# An antibody Fv against a Methanosarcina FKBP-type isomerase

The surface this antibody covers on its target, an FKBP-type peptidyl-prolyl cis-trans isomerase from Methanosarcina, combines a glutamate-rich loop, a short helix and strands bearing hydrophobic side chains. Every structure and outcome here is computed, not measured.

Target sequence, possibly a single domain: MECGKEKKKILKIAPEEAYGEYKDYLVQKIPLLRLELSEPPEAGERIITPGGKEVKVLDSTETCAILDFNHELAGKTLILEIKLVSIVSKPEI

Starting antibody: VH: EVHLVESGGGLVQPGRSLRLSCAASGFTVSDYRMHWVRQAPGKGLEWVSDIKAGTDDTGYADSVKGRFTVSRDNAKNSLYLQMNSLRGEDTAIYYCAKRSDLAFGGPKGQIDVWGQGTTVTVSS VL: DIQMTQSPILLSASVGDRVTITCRASQSIGSYLNWYQQRTNGSPRLLIYAASRLASGVPSRFSGSGSGTDFTLTINSLQPDDEADYYCQQAYTSRPWTFGAGTRLEIK

Modelled complex:
């Protein structure tokens, strides 16, 4: 018979069960002329897409930007600390 | 909502120091390149300094190089400008600004955000 | 450093007029030219980026054109709220960004 107790648990969640694997094909090389930016992009900066999503600049040349359209957590194992706050006990017969 | 609020300006004598602060809300300061831009009374805009996203890579205008230092405090989500050896020509309103670009002739969104400015007056 | 030469320095016009402000860069900056508006006692506000793109919330009576070294900001059908200082800014290089000296637009 289990009663309501506060418990902590550490979970590791593999990428395929979280935000998915990192996908190389979501890294895109795009001409700067098509991006119409206010300044040349630099590695580490974020650019906002038409859908409102932020994508990261991985690299740039004089004519192109290398953009990463992966989810920020793609390919990462998540480590969660889960705390149970309450449990509804089963009534005894 | 994104906001930047500058503070720390005031009246100081030449040769003294001031530290300006720029408190950010609605975004994480370290995720973006941040800038200081100033405007002398009756004059135009002059770029002063920047700090790159996620690094301590800083740049300075020649007029302030060696005297000013830009930094950030991620715990306080704030940008700072330490101004040493102040001169009369440093008298200005100082703005902090954030730039983030919109791709593909973009959707609604702000490419840049500026604070209200803080005034520094250097006078004997 | 890239020098930005802006003209005119002072512009006086009436509500409903069409006005043009020009900006010339000392070297080619592609389309990395921005235009800012600054009203009295206000902060700079981005109007145009990438030479011709309207920033969010900017009325379509504002337009930008040009590439390379010569750029133009046009304001059609002036409104009273357009009274402000206007600055061009090159962002081809970031250290430094360089601004034009500004154009003061006065509405009669």

H: and L: mark the heavy and light chains, each numbered sequentially; unprefixed residues belong to the target. Initially, CDR-H3 lies against Leu35, Ile48 and Pro50, while other antibody loops pair charges with Glu36, Glu42, Glu45 and Arg46. Each trial modifies the best design so far and is compared with it.

## H:R33Q + H:P107V

What do glutamine in CDR-H1 and valine in CDR-H3 do?

They rank far lower, with no reliable binding arrangement predicted. H:Arg33 forms salt bridges with Glu42 and Glu45 that neutral glutamine cannot, and H:Pro107 rests on Thr49 and Pro50. Either loss could matter.

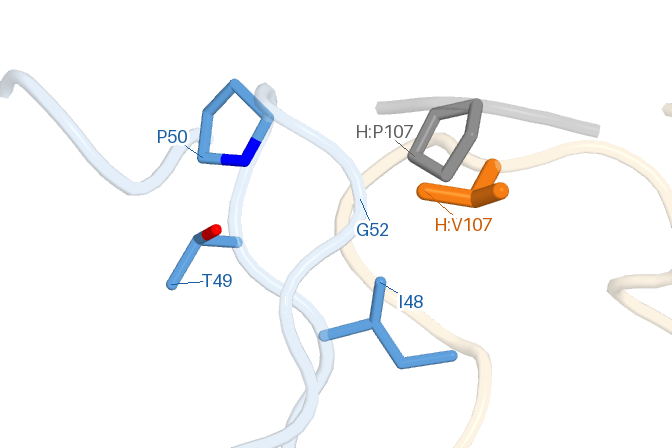
H:P107V near Thr49 and Pro50, with the old side chain gray, the new one orange and target residues blue. The close-ups each come from a single predicted structure, whose polar contacts are dashed; the text goes by what most predictions agree on, which may be fewer bonds.

## H:A103V + H:F104W

How do two larger CDR-H3 side chains fare?

The pair comes out ahead in the prediction and is kept. H:Val103 packs against Ile48, where alanine made a backbone hydrogen bond. H:Trp104 retains phenylalanine's contacts with Ile30, Leu35 and Pro50, adds Thr49 and Phe69, and hydrogen-bonds to the Arg34 and Ile48 backbones. The antibody shifts, bringing H:Leu102 onto Pro41, Glu45 and Ile47 but separating H:Asp31 from Arg46. Fuller hydrophobic packing plausibly outweighs that loss.

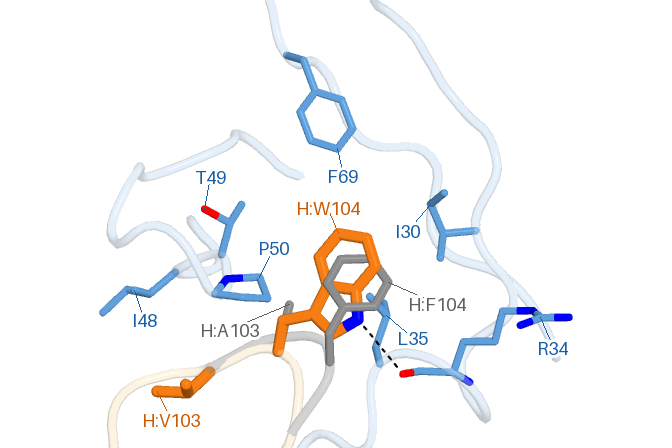
H:A103V + H:F104W with Ile30, Leu35, Ile48, Pro50 and Phe69.

## H:G105L + L:Y32F

What if CDR-H3 gains a leucine and a CDR-L1 tyrosine loses its hydroxyl?

This is predicted to be very harmful, leaving no dependable model of the complex. H:Gly105 makes a backbone hydrogen bond with Leu35, and L:Tyr32 lies against Ser38, Glu39 and Pro40. Phenylalanine keeps the ring, so these contacts offer no clear explanation.

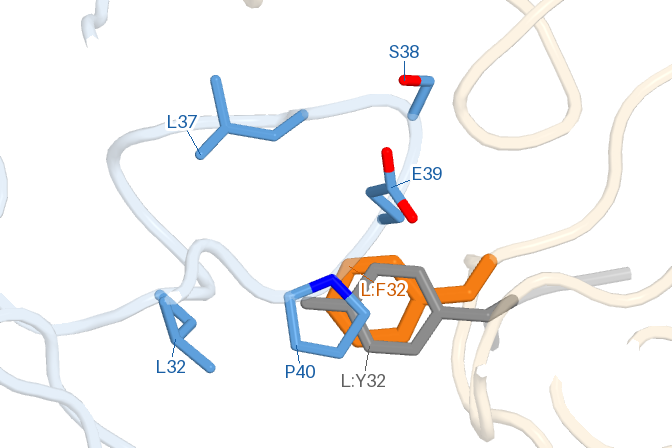
L:Y32F beside Ser38, Glu39 and Pro40.

## H:L102D + H:W104G

How does CDR-H3 respond to aspartate and glycine here?

The variant falls far behind in the prediction, and its placement is uncertain. Glycine removes the ring covering Leu35, Pro50 and Phe69. Aspartate replaces a leucine that touches Glu39 and Glu45, probably adding repulsion to lost packing.

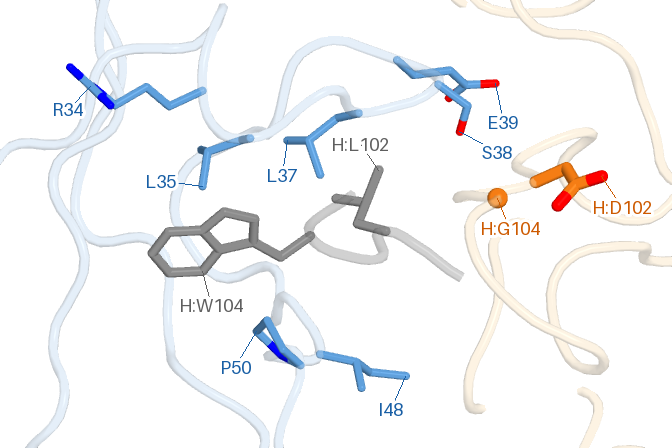
H:L102D + H:W104G laid onto the earlier design's pose, near Leu35, Glu39 and Pro50.

## H:L102G + L:Y32A + L:Y49E

What happens when a leucine and two tyrosines give way to glycine, alanine and glutamate?

The design ranks much lower, with no convincing docked position. H:Leu102 packs on Pro41 and Ile47, while L:Tyr32 and the framework residue L:Tyr49 both touch Ser38. The changes strip away packing surface and put negative charge near an acidic loop, either of which may hurt.

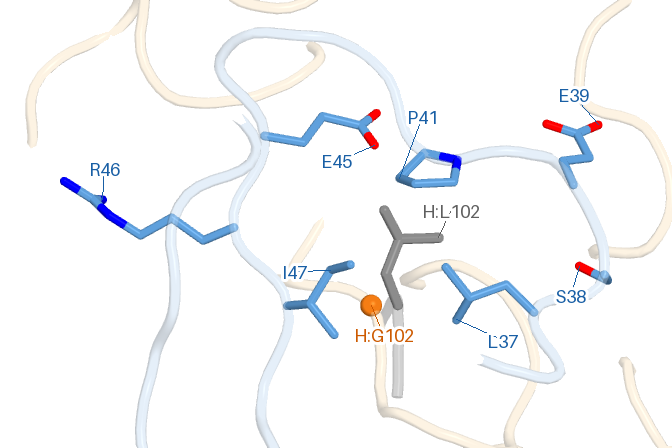
H:L102G near Glu39, Pro41, Glu45 and Ile47.

## H:R99Y + H:S100P

What about tyrosine and proline early in CDR-H3?

They are predicted to be strongly harmful, and the complex cannot be modelled with confidence. Tyrosine cannot replace H:Arg99's salt bridges to Glu39 and Glu45. H:Ser100 only grazes Ser38, but proline could distort the loop.

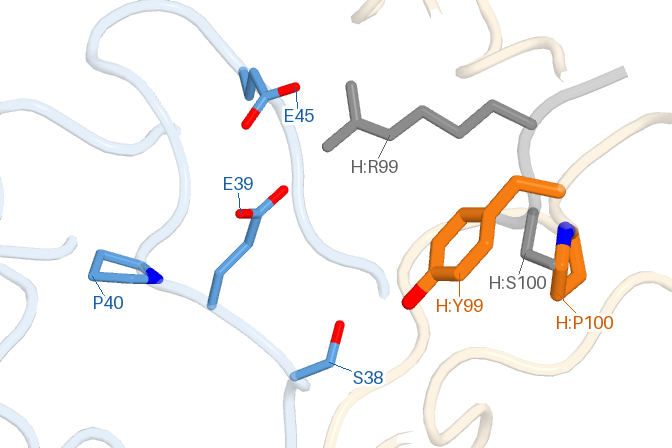
H:R99Y + H:S100P with Ser38, Glu39 and Glu45.

## H:V103A + H:W104G

What follows from shrinking two neighbors in CDR-H3?

The variant ranks lower. Neither new residue holds a steady contact, so valine's packing on Ile48 and tryptophan's broad hydrophobic footprint disappear. The antibody shifts, and H:Leu102 trades Pro41, Glu45 and Ile47 for Ile48. Bulk in this part of the loop seems to help seat it.

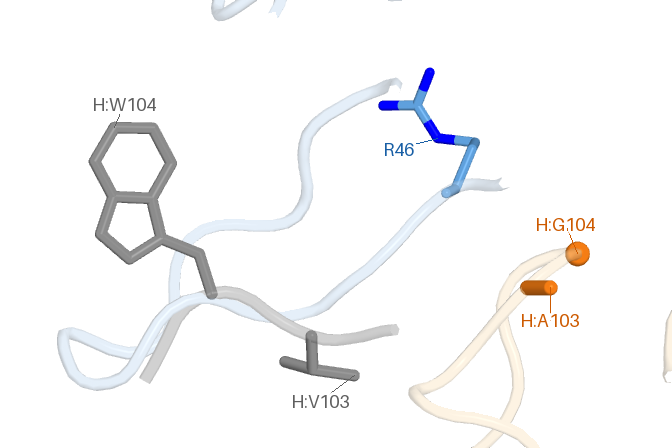
H:V103A + H:W104G, with the old binder laid onto the new pose and Arg46 drawn.

## H:R99N + L:R53I

What is the effect of replacing arginines in CDR-H3 and CDR-L2?

The result comes out far behind, with no trustworthy arrangement predicted. H:Arg99 pairs with Glu39 and Glu45, and L:Arg53 with Glu36. Both replacements are neutral, so lost charge complementarity is a likely cause, though the two changes cannot be separated.

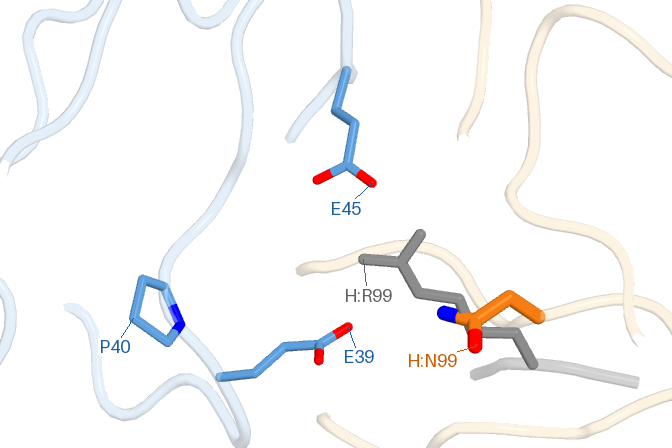
H:R99N near Glu39, Pro40 and Glu45.

## H:K52R + H:S100Q

How do arginine in CDR-H2 and glutamine in CDR-H3 compare?

They are predicted to be harmless but bring no gain, and are not kept. H:Arg52 preserves lysine's salt bridge to Glu42, suggesting that either positive side chain serves. H:Gln100 makes no lasting contact, where serine made hardly any.

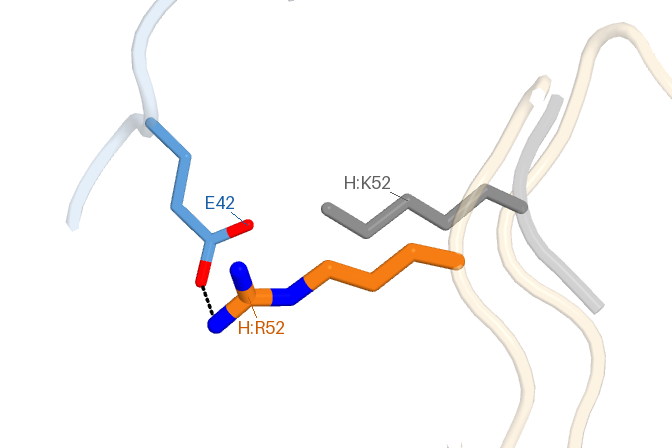
H:K52R beside Glu42.

## H:G105D + L:Y32D

What does an aspartate in each of CDR-H3 and CDR-L1 do?

This pair ranks far lower and yields no reliable complex. L:Tyr32's ring no longer covers Ser38, Glu39 and Pro40, and its replacement may repel Glu39. H:Gly105 bonds to Leu35 through its backbone, so aspartate's effect there is harder to judge.

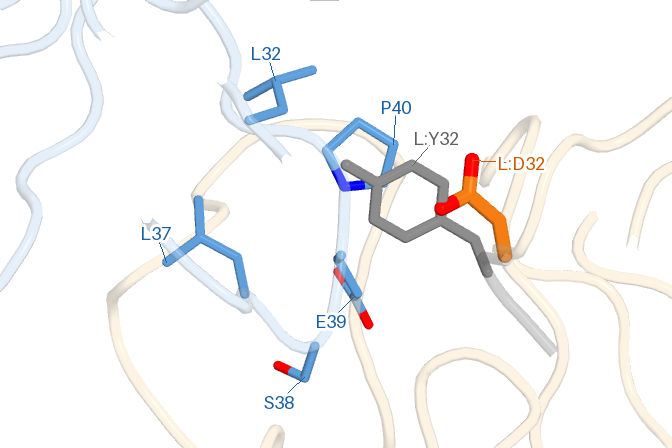
L:Y32D laid onto the earlier design's pose, beside Ser38, Glu39 and Pro40.

## H:L102F + H:V103W + L:R53Y

Where do three aromatic replacements leave the design?

It lands far behind in the prediction, with no well-defined position on the target. H:Leu102 and H:Val103 already pack against Ile47 and Ile48 respectively, and large rings may crowd that strand. Tyrosine also gives up L:Arg53's salt bridge to Glu36.

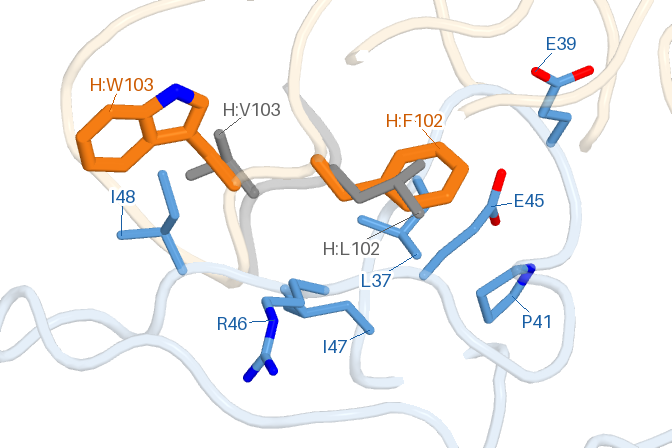
H:L102F + H:V103W near Pro41, Ile47 and Ile48.

## H:G105E + L:A91R

What comes of glutamate in CDR-H3 and arginine in CDR-L3?

Together they are predicted to be helpful, and both carry forward. L:Ala91 only brushes the acidic loop, whereas arginine packs against Glu39 and forms a salt bridge with it, plausibly explaining the gain. H:Glu105 keeps the backbone hydrogen bond to Leu35. Glycine is thus dispensable here, casting suspicion on the L:Tyr32 changes that accompanied its earlier replacements.

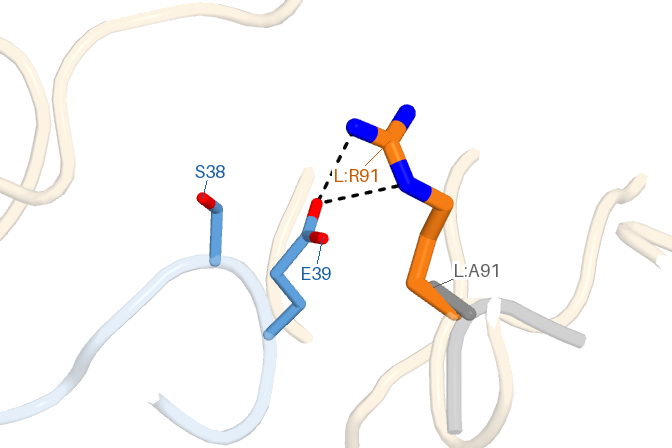
L:A91R beside Ser38 and Glu39.

## H:S100T + H:D101Y + H:W104L

How does CDR-H3 fare with threonine, tyrosine and leucine?

It ranks much lower. H:Thr100 finds no steady partner, and H:Tyr101 touches Glu39 where aspartate touched Ile48. H:Leu104 retains only Leu35 and Phe69 from tryptophan's contacts. The antibody shifts, breaking H:Glu105's bond to Leu35 and bringing H:Asp31 near the like-charged Glu54. Leucine may be too small an anchor, although it is not tested alone.

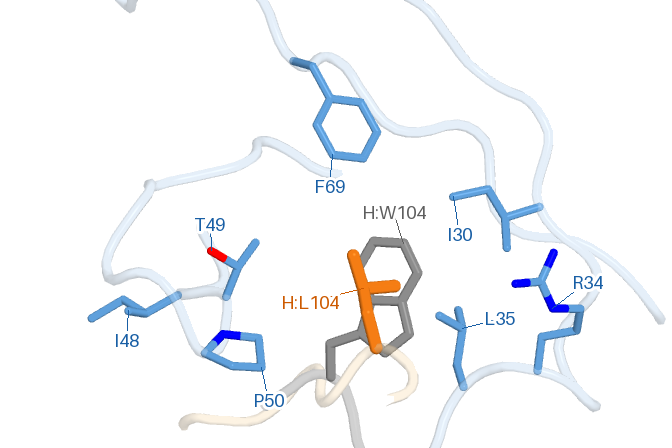
H:W104L among Ile30, Leu35, Pro50 and Phe69.

## H:G106L + L:R53S

What about leucine in CDR-H3 with serine in CDR-L2?

The prediction is about level, and neither change is adopted. Serine loses L:Arg53's salt bridge to Glu36. Where glycine scarcely reached the target, H:Leu106 packs along Glu36, Leu37 and Ser38 and makes a backbone hydrogen bond with Glu36. The effects may cancel, or that salt bridge may matter little.

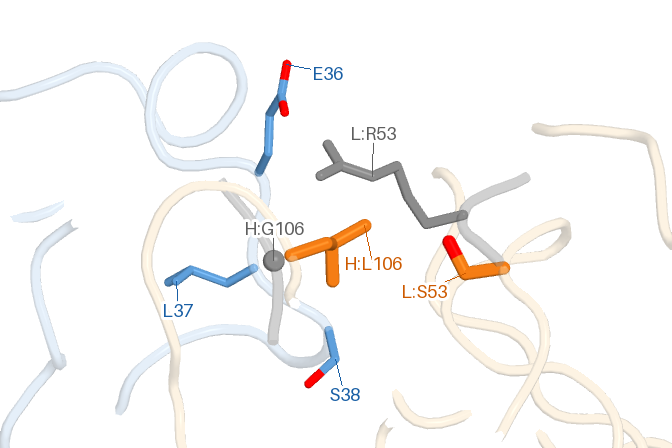
H:G106L + L:R53S with Glu36, Leu37 and Ser38.

## H:D31E + H:S100T + H:D101R

What do glutamate in CDR-H1 and threonine and arginine in CDR-H3 bring?

The trio ranks higher and becomes the best design so far. Where H:Asp31 had no steady contact, the longer glutamate forms salt bridges with Arg46 and Lys56. H:Thr100 packs on Ile48. H:Arg101 trades aspartate's packing on Ile48 for a backbone hydrogen bond to it, leans on Leu37, pairs with Glu45 and hydrogen-bonds to the Glu39 and Pro40 backbones. Better charge matching at both sites probably contributes, though no single change can be credited.

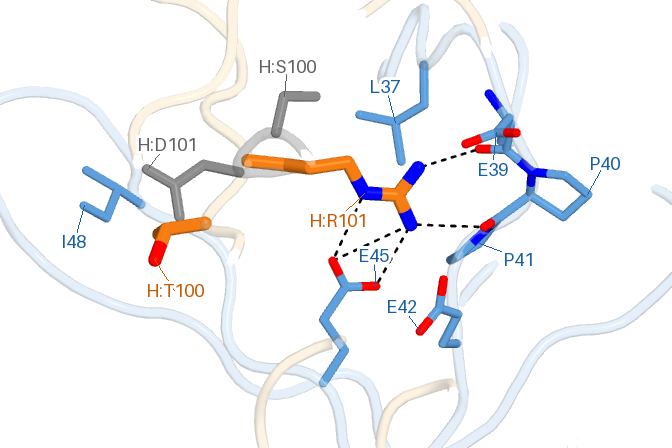
H:S100T + H:D101R with Leu37, Glu39, Pro40, Glu45 and Ile48.

## H:E31Y + H:Y32W

How do two larger rings in CDR-H1 perform?

They come out far behind in the prediction. Neither holds a contact with the target. H:Glu31's salt bridges to Arg46 and Lys56 vanish, as do H:Tyr32's packing on Arg46 and hydrogen bond to Glu54. This patch appears to reward specific polar partners over bulk.

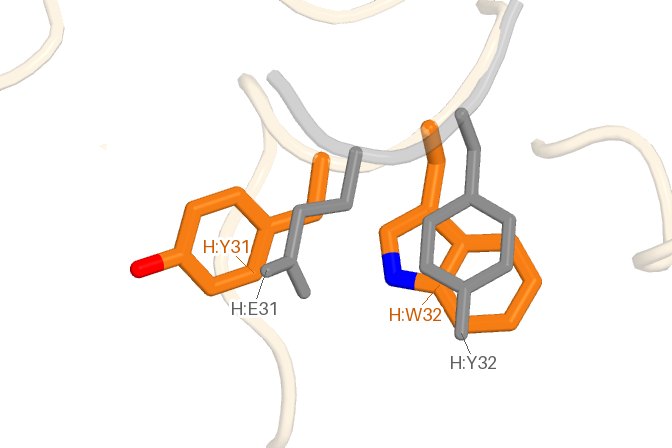
H:E31Y + H:Y32W, with the old binder laid onto the new pose and no target residue close enough to draw.

## H:S30F + H:R33I

What happens with phenylalanine and isoleucine in CDR-H1?

The changes are predicted to be very harmful. H:Ser30 only skims Gly44, and phenylalanine gains no stable contact. H:Ile33 touches Glu42 and Glu45 but loses arginine's salt bridge to Glu42, which now lies near the like-charged H:Asp50. Uncompensated negative charge is a plausible cause.

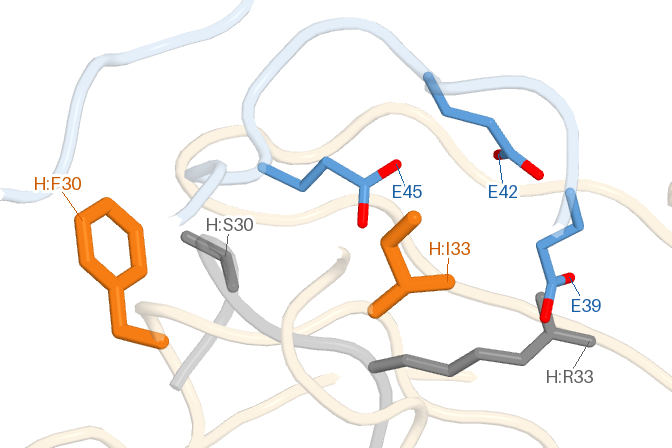
H:S30F + H:R33I near Glu39, Glu42 and Glu45.

## What does this target want from a binder?

The best design overall carries H:D31E + H:S100T + H:D101R + H:A103V + H:F104W + H:G105E + L:A91R. It ranks far higher than the starting antibody, with a confidently predicted interface.

Its sequence: VH: EVHLVESGGGLVQPGRSLRLSCAASGFTVSEYRMHWVRQAPGKGLEWVSDIKAGTDDTGYADSVKGRFTVSRDNAKNSLYLQMNSLRGEDTAIYYCAKRTRLVWEGPKGQIDVWGQGTTVTVSS VL: DIQMTQSPILLSASVGDRVTITCRASQSIGSYLNWYQQRTNGSPRLLIYAASRLASGVPSRFSGSGSGTDFTLTINSLQPDDEADYYCQQRYTSRPWTFGAGTRLEIK

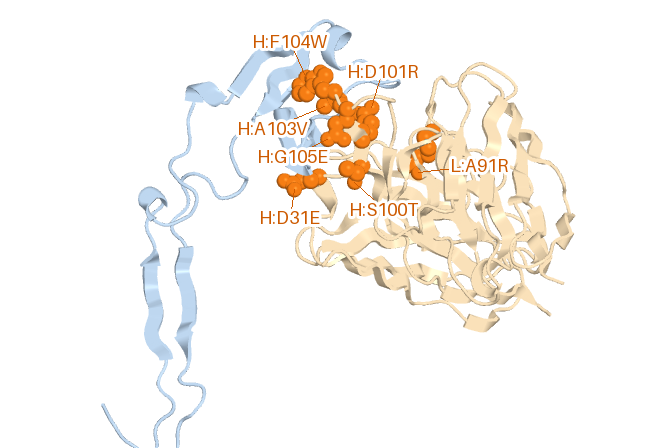
The final complex, with the target pale blue, the antibody pale orange and side chains that differ from the start as orange spheres.

The predictions favor a hydrophobic CDR-H3 core: a large aromatic at H:104 over Leu35, Pro50 and Phe69, and medium aliphatic side chains at H:102 and H:103 along the Ile48 strand, reinforced by backbone hydrogen bonds.

Around that core, they favor matched charges. Arginines at H:33, H:99 and H:101 meet Glu39, Glu42 and Glu45, while glutamate at H:31 meets Arg46 and Lys56. Tyrosines suit H:32, by Arg46 and Glu54, and L:32, by Ser38. L:Arg91 has a less certain role, since its salt bridge is absent from the final model.

The changes to avoid are shrinking H:Trp104, replacing H:Leu102 or either of those tyrosines, neutralizing H:Arg33 or H:Arg99, and placing acids against the glutamate-rich loop. Because every trial combines changes, these remain inferences about individual positions.